The target is a PA2169 family four-helix-bundle protein from Erysipelotrichaceae.

Target sequence: MSECAKALNQLLKGTHMGATLFEDLEVKVKDEKLKQLIDDCLKRLRKHEELLSHHVEQMQEAPSEDGGFFGAISELGAMMRQAVLDDEQDLVQECMKYMESAIKALNQFEQKQLIMEPMVQRSLYYMRDDYMIIYHSFHQYALLHAN

Starting minibinder sequence: GEEEKFENLLFAVNFIGEMLESLAANLDPDKLDKLNAVVVKFIEWVAKQAAGLSPEKKREVYEALKAAVERYADQVGASPEARRKFDEALAKIV

Here is the predicted structure of the unmutated complex.
């Protein structure tokens, strides 16, 4: 597998885990406004999965799947969160931490300075813009609902 | 194949390790036993997934997971009993 396809698949794995995180958080959230923000975020992450999978396929490589292996990890992660997280502020902080991690992963990818098709580069810019917008939405929610 | 499973398992160890660091940062002491129990379940799940890997890959998974678990245990001040349970579960990998 080419270095670019490997790196895109690492981003794809992180996106799969993000989608499972937000599915878990959506079930746990009681506030309808936060639930809607999480749902909007999940829809964007599913689009990111499609874009990354498409680019990996265009490189004639197999995209990383989100099958039963990652489902089991999602369940374990959900159990860990269920054990320790209590309120809407805890939940929104988890959302923000994921967005920070997603942006960090894109920065690390960019530092590799890989040669890529312009369409791949445009997709990564769109994903970064989405992460920043989503992070801002969660941050505004956290500020408005502080105490 | 085996290589993809190994890479996915290492990815999972790193992902869960970071989640544990985040959860441990503000952990209510009353919830420590509950979180420790799930950590044991995670270690046992990793051991089950690693069963078909070569001895060399099992060792790499073991070392990565052991490092993440020890960081967690140090961060939360895990008891000798909890550390013993982690070590027993980790031993199943190799």
């Amino acid at each position: 597998m080419s270095e670019c396809a490997k790196a895109l698949n690492q981003l794809l794995k992180g996106t799969h885990m993000g989608a499972t995180l937000f599915e878990d958080l959506e079930v746990k959230v009681k506030d309808e406004k936060l639930k809607q923000l999480i749902d909007d975020c999940l829809k964007r992450l599913r689009k990111h999965e499609e874009l990354l999978s498409h680019h990996v396929e265009q490189m004639q490589e197999a995209p990383s799947e989100d099958g039963g292996f990652f489902g089991a990890i999602s369940e374990l992660g959900a159990m860990m969160r269920q054990a320790v997280l209590d309120d809407e502020q805890d939940l929104v902080q988890e959302c923000m931490k994921y967005m920070e991690s997603a942006i960090k992963a894109l920065n690390q990818f960019e530092q590799k300075q890989l040669i890529m098709e312009p369409m791949v580069q445009r997709s990564l810019y769109y994903m970064r813009d989405d992460y920043m917008i989503i992070y801002h939405s969660f941050h505004q929610y956290a500020l408005l609902h502080a105490n | 194949g085996e290589e993809e499973k190994f890479e996915n398992l290492l990815f999972a160890v790193n992902f869960i390790g970071e989640m544990l660091e985040s959860l441990a940062a503000n952990l209510d002491p009353d919830k420590l036993d509950k979180l420790n129990a799930v950590v044991v379940k995670f270690i046992e799940w990793v051991a089950k997934q690693a069963a078909g890997l070569s001895p060399e890959k099992k060792r790499e998974v073991y070392e990565a997971l052991k490092a993440a678990v020890e960081r967690y245990a140090d961060q939360v001040g895990a008891s000798p009993e909890a550390r013993r349970k982690f070590d027993e579960a980790l031993a199943k990998i190799v």

Every structure and binding effect here is a computed estimate, not a measurement.

The first mutant is L27P. The binder's Leu27 sits in a loop and rests against target Val84. Is the edit predicted to help or hurt?

Result: It hurts. Proline makes no lasting contact with the target. Its short ring probably cannot reach Val84, and it may also constrain the loop.

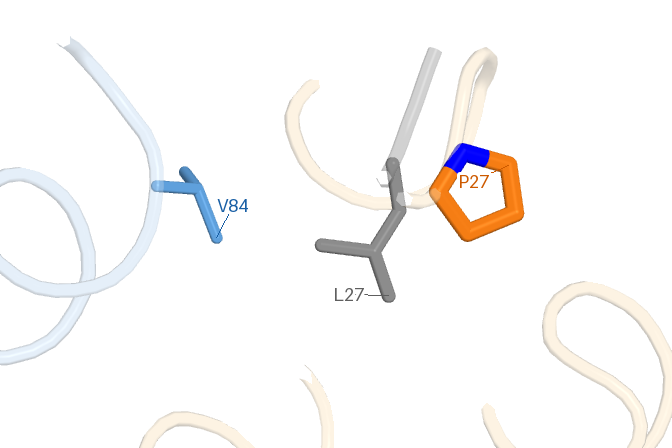
L27P beside target Val84, with the old side chain in gray, the new one in orange and the target in blue. In every panel, a dashed line is a polar contact in that particular model; some don't hold up in repeat predictions, and the text doesn't count them.

A25P changes an alanine in the binder's first helix that has no stable contact with the target. Is predicted binding lost?

Result: No, it's preserved. Pro25 also stays off the target, while binder Phe11 picks up target Phe70 and Ser22 forms a backbone hydrogen bond with target Lys97. Proline may be tolerated because it falls near the helix's end. The starting design remains the baseline.

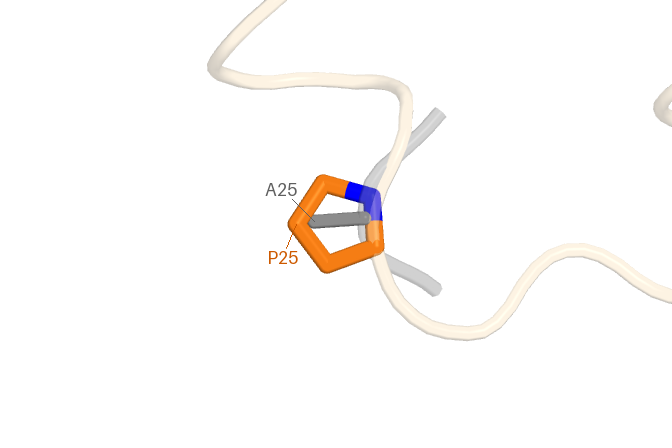
A25P, with no target residue near enough to draw.

V38I+Q49E alters the second helix, where Val38 lies against target Met79 and Met80, and Gln49 just grazes target Phe69. Is modelled binding diminished?

Result: No, it is enhanced, and this mutant becomes the baseline. Ile38 keeps both methionines, Glu49 settles against Phe69, and binder Phe11 gains Phe70. Either longer reach at 38 or closer contact at 49 could help, but the edits are not tested separately.

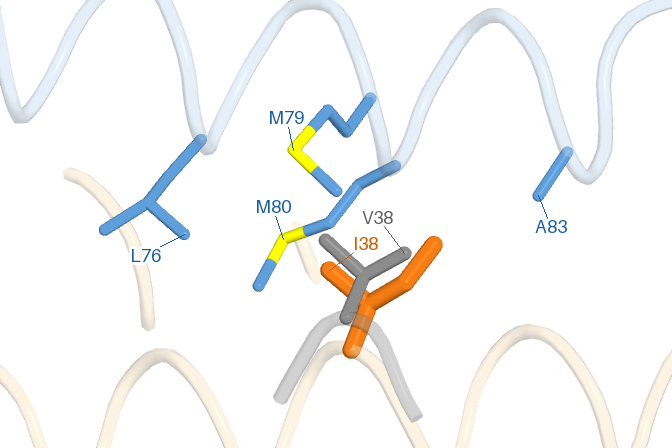
V38I among target Leu76, Met79, Met80 and Ala83.

In the first helix, Phe11 now touches target Lys13, Met17 and Phe70. Would F11W be expected to weaken or strengthen the binder's grip?

Result: Weaken it. Tryptophan keeps Met17 and Phe70 but loses Lys13, although binder Phe15 gains target Ile73. The larger ring probably fits this patch less well.

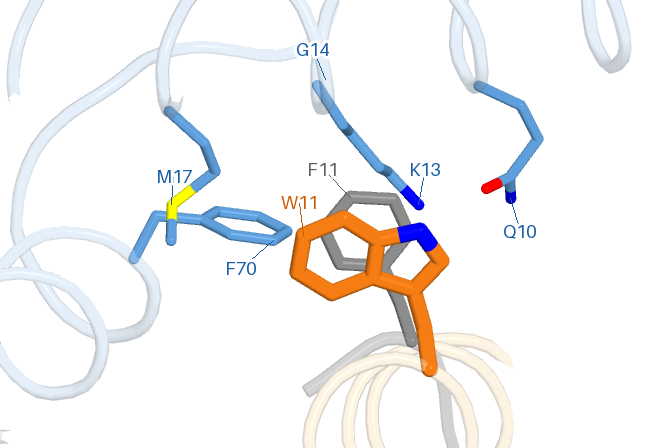
F11W with target Gln10, Lys13, Gly14, Met17 and Phe70.

Val39, in the second helix, only brushes target Met80. Does V39Y help or hurt in the prediction?

Result: It hurts badly, and the binder can no longer be placed on the target with confidence. Tyrosine may be too bulky here, crowding the interface or the binder's own core.

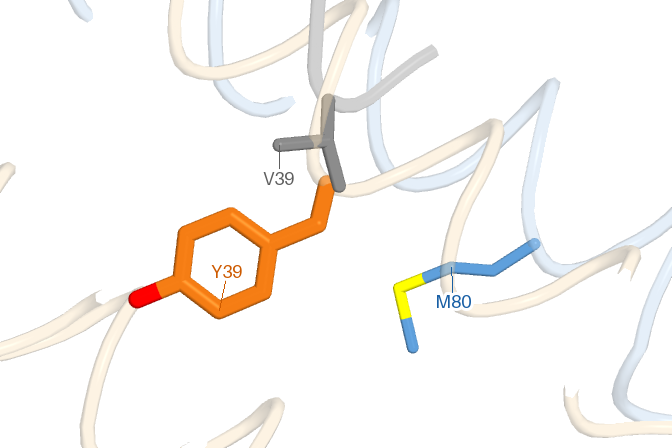
V39Y near target Met80.

Asn8, early in the first helix, hydrogen-bonds to target Lys13 and leans on Phe69 and Phe70. Is computed binding lost with N8D?

Result: Yes, it declines. Aspartate forms a salt bridge with Lys13 and keeps both phenylalanines, and binder Phe15 gains Ile73, so the contacts alone don't explain the drop. Perhaps shielding a charge from water beside aromatic rings costs more than the bridge repays.

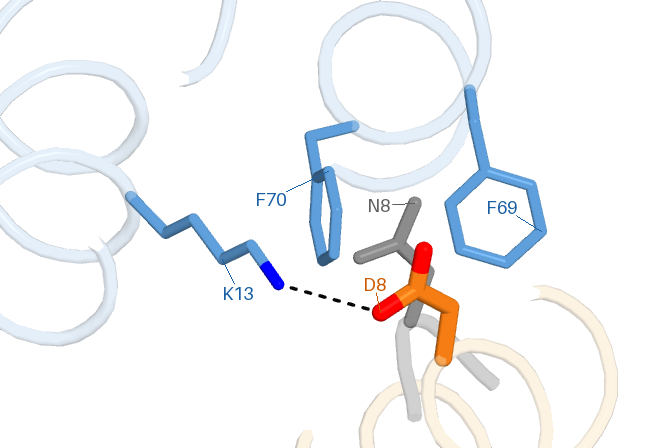
N8D with target Lys13, Phe69 and Phe70.

Later in that helix, Leu23 nestles against target Met80, Val84 and Leu85. Is predicted binding diminished in the L23I mutant?

Result: Yes, severely, and no reliable bound arrangement emerges. Isoleucine is the same size as leucine but branches closer to the backbone, which suggests that shape matters in this hydrophobic patch.

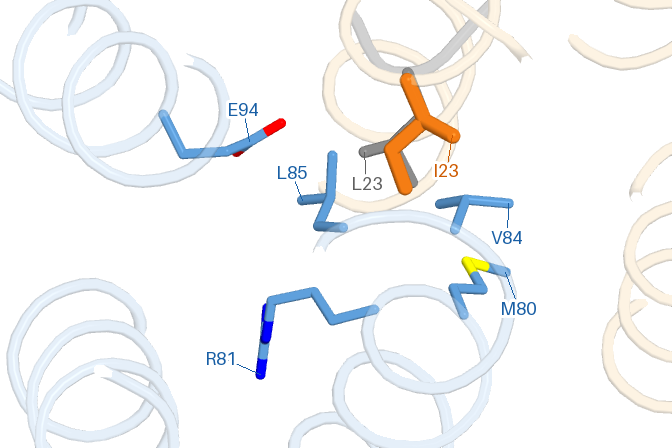
L23I among target Met80, Arg81, Val84, Leu85 and Glu94.

Lys41, in the second helix, lies along target Met79. Does K41F weaken or strengthen the modelled grip?

Result: It weakens it. The ring trades Met79 for target Leu76. Binder Phe15 gains Ile73 and Glu18 hydrogen-bonds to target Ser101, but these do not compensate. Lysine's flexible chain may suit Met79 better while leaving its charge in water.

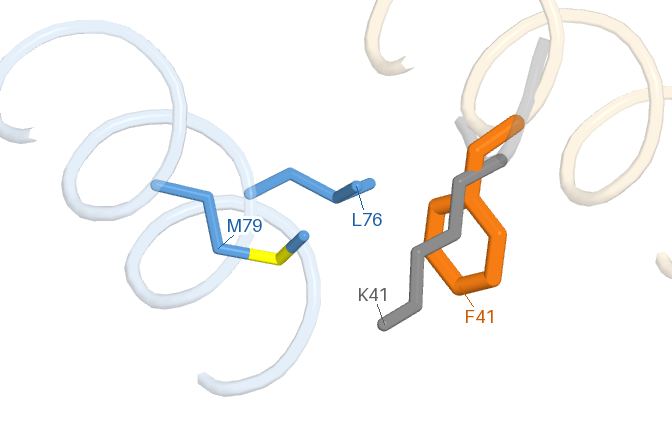
K41F beside target Leu76 and Met79.

Leu35, also in the second helix, presses against target Met80 and Val84. Should we expect L35Y to help or hurt?

Result: It hurts greatly, leaving the predicted placement of the binder uncertain. The site likely needs a close fit that a long ring with a polar tip cannot provide.

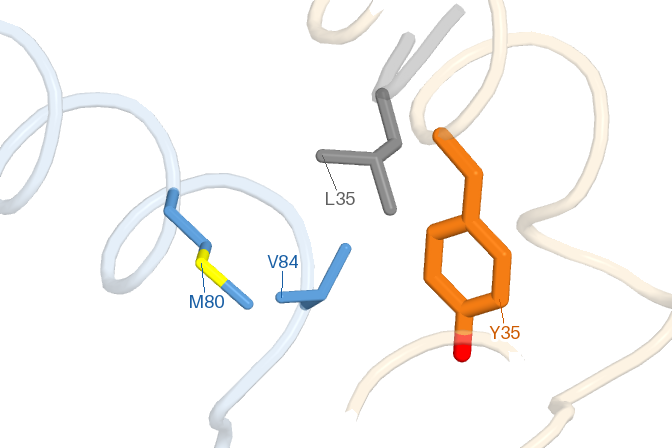
L35Y with target Met80 and Val84.

Further along, Trp45 covers target Phe69, Ala72, Ile73 and Leu76. Is predicted binding lost with W45Y?

Result: No, it improves, making this the new baseline. Tyrosine touches the same residues. Elsewhere, binder Phe42 gains Ile73, Glu18 hydrogen-bonds to Ser101, and Phe11 swaps Met17 for target Gly14. Shedding tryptophan's bulk may let the neighboring side chains seat better.

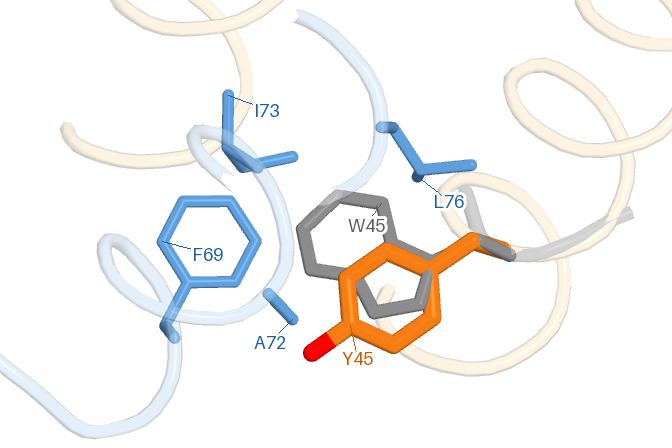
W45Y against target Phe69, Ala72, Ile73 and Leu76.

Back in the first helix, Met19 currently touches target Gly77 and Arg81. Is computed binding diminished by M19E?

Result: No, it is enhanced, and the edit joins the baseline. Glutamate gives up Gly77 but lies along Arg81 and forms a salt bridge with it. That pairing seems to outweigh the nearby negative charge of target Glu94. Binder Asp28 also ceases to sit near the like-charged target Asp86.

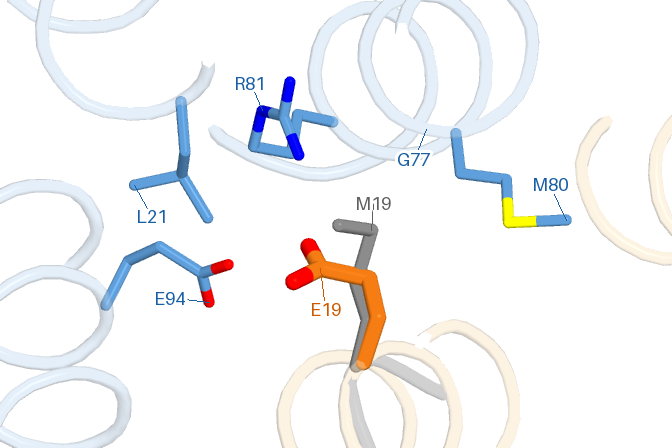
M19E with target Leu21, Gly77, Met80, Arg81 and Glu94.

L35V returns to the leucine that contacts target Met80 and Val84. Is it expected to weaken or strengthen the grip?

Result: Weaken it, by a lot. Valine only skims target Ala83 and Val84. Binder Phe42 loses Met80 and Lys31 no longer rests on Val84, though Phe11 regains Met17. With both a larger and a smaller replacement faring poorly, leucine appears to match the available space.

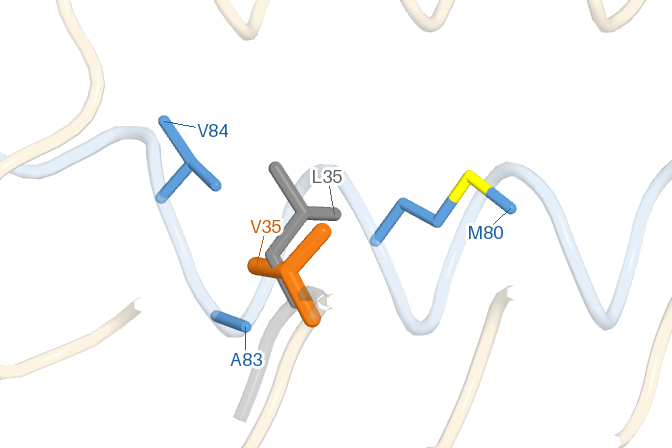
L35V near target Met80, Ala83 and Val84.

The baseline's Tyr45 spans target Phe69, Ala72, Ile73 and Leu76. Does Y45V help or hurt predicted binding?

Result: Neither. Valine keeps only Leu76, and binder Asn8, Glu19 and Ser22 lose snug contacts with target Phe69, Arg81 and Lys97, respectively. The contacts don't explain why this costs so little, but a ring seems optional here. Tyr45 stays in the baseline.

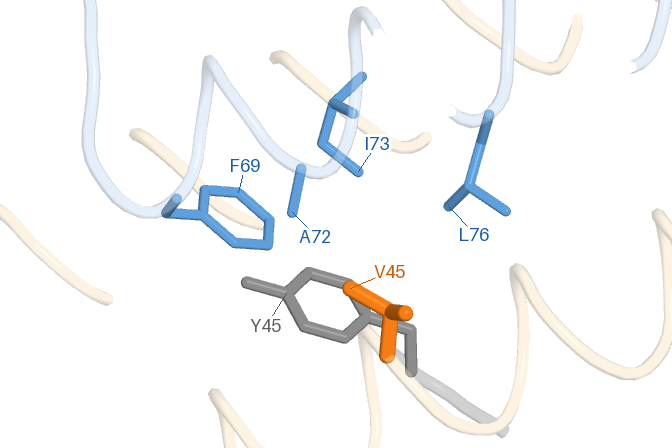
Y45V with target Phe69, Ala72, Ile73 and Leu76.

Val61, in the binder's third helix, makes no persistent contact with the target. Is modelled binding lost with V61I?

Result: No, it's preserved. Isoleucine stays clear of the target too, so the extra carbon probably has little bearing on the interface. The baseline is unchanged.

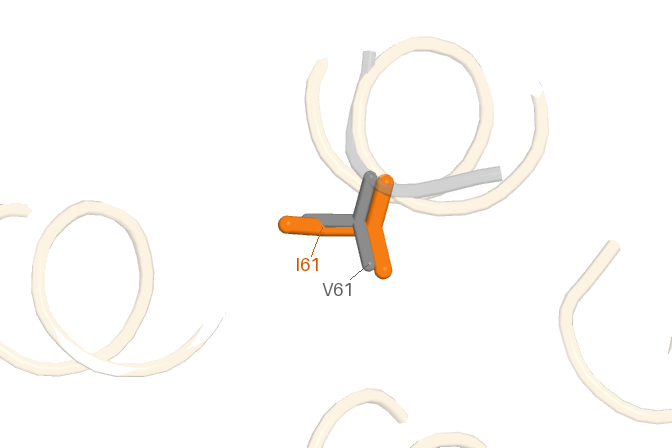
V61I, with no target residue close enough to show.

Lys57, in the same helix, also lacks a regular partner on the target. Is predicted binding diminished in the K57N mutant?

Result: No, it is essentially the same. Asparagine finds no partner either, and the lost charge is presumably too remote to matter. This edit is not carried forward.

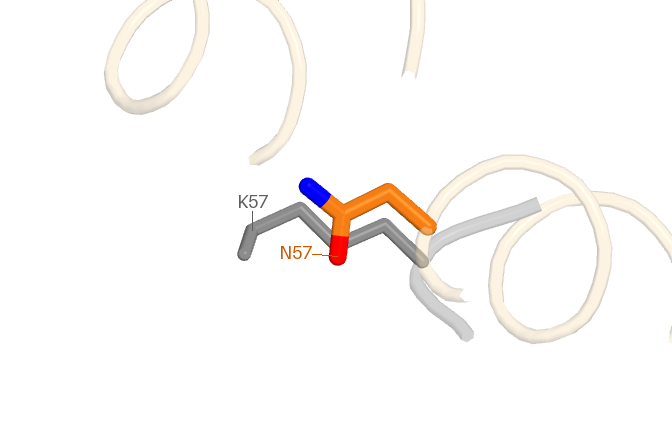
K57N, with no target residue in drawing range.

K31L+K41Y replaces two lysines in the second helix. Lys31 rests on target Val84, hydrogen-bonds to its backbone and forms a salt bridge with target Asp86, while Lys41 touches Met79. Does the pair weaken or strengthen the computed grip?

Result: It weakens it sharply. Leu31 can make neither polar interaction and only grazes Ala83 and Val84. Tyr41 shifts to Leu76, as phenylalanine did, and binder Phe42 loses Met80. Both edits plausibly contribute, but their shares cannot be separated.

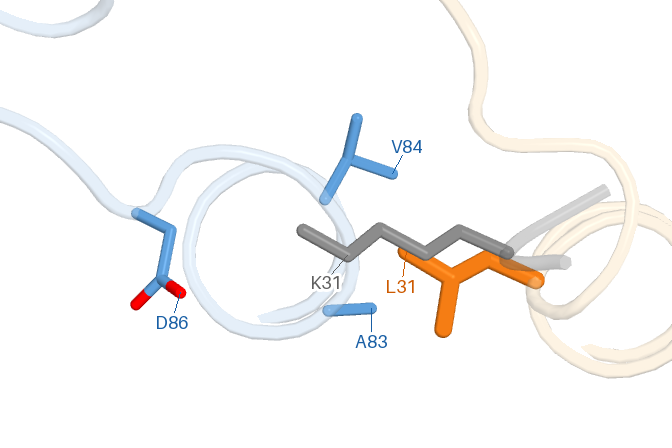
K31L beside target Ala83, Val84 and Asp86.

The best design overall carries M19E+V38I+W45Y+Q49E. It is predicted to bind far better than the starting design, and its interface is modelled with confidence.

Final sequence: GEEEKFENLLFAVNFIGEELESLAANLDPDKLDKLNAIVVKFIEYVAKEAAGLSPEKKREVYEALKAAVERYADQVGASPEARRKFDEALAKIV

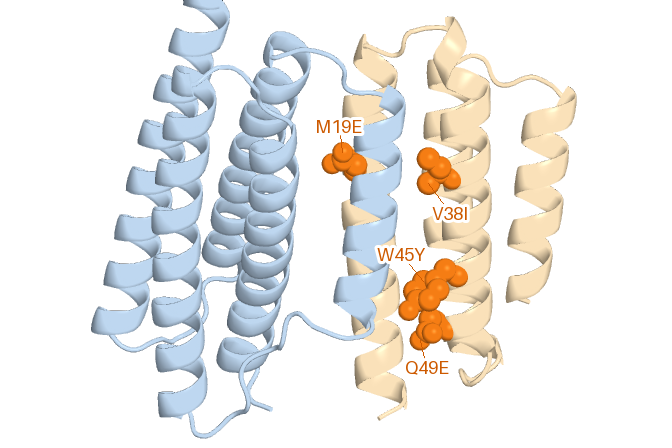
The final complex, with the target in pale blue, the binder in pale orange and the changed side chains as orange spheres.

For this target, the predictions favor a binder whose first two helices cover the hydrophobic stretch from target Phe69 to Leu85. Around Met80 and Val84, they favor leucine at binder positions 23, 27 and 35, and a small residue at 39. Binder Ile16, Leu20 and Phe42 also contact Met80, though none is varied here. Toward Phe69 and Phe70, they prefer neutral Asn8 and Phe11, with tyrosine or valine serving about equally at 45. Ile38 and Glu49 are supported as a pair.

Among the charged residues, the predictions favor Glu19 facing target Arg81 and Lys41 along Met79, and they are consistent with keeping Lys31 for Val84 and Asp86. They argue against tryptophan at 11 or 45, aromatic rings at 35, 39 or 41, early-branching side chains at 23 or 35, proline at 27 and aspartate at 8. The edits tried away from the interface, at 25, 57 and 61, make little predicted difference.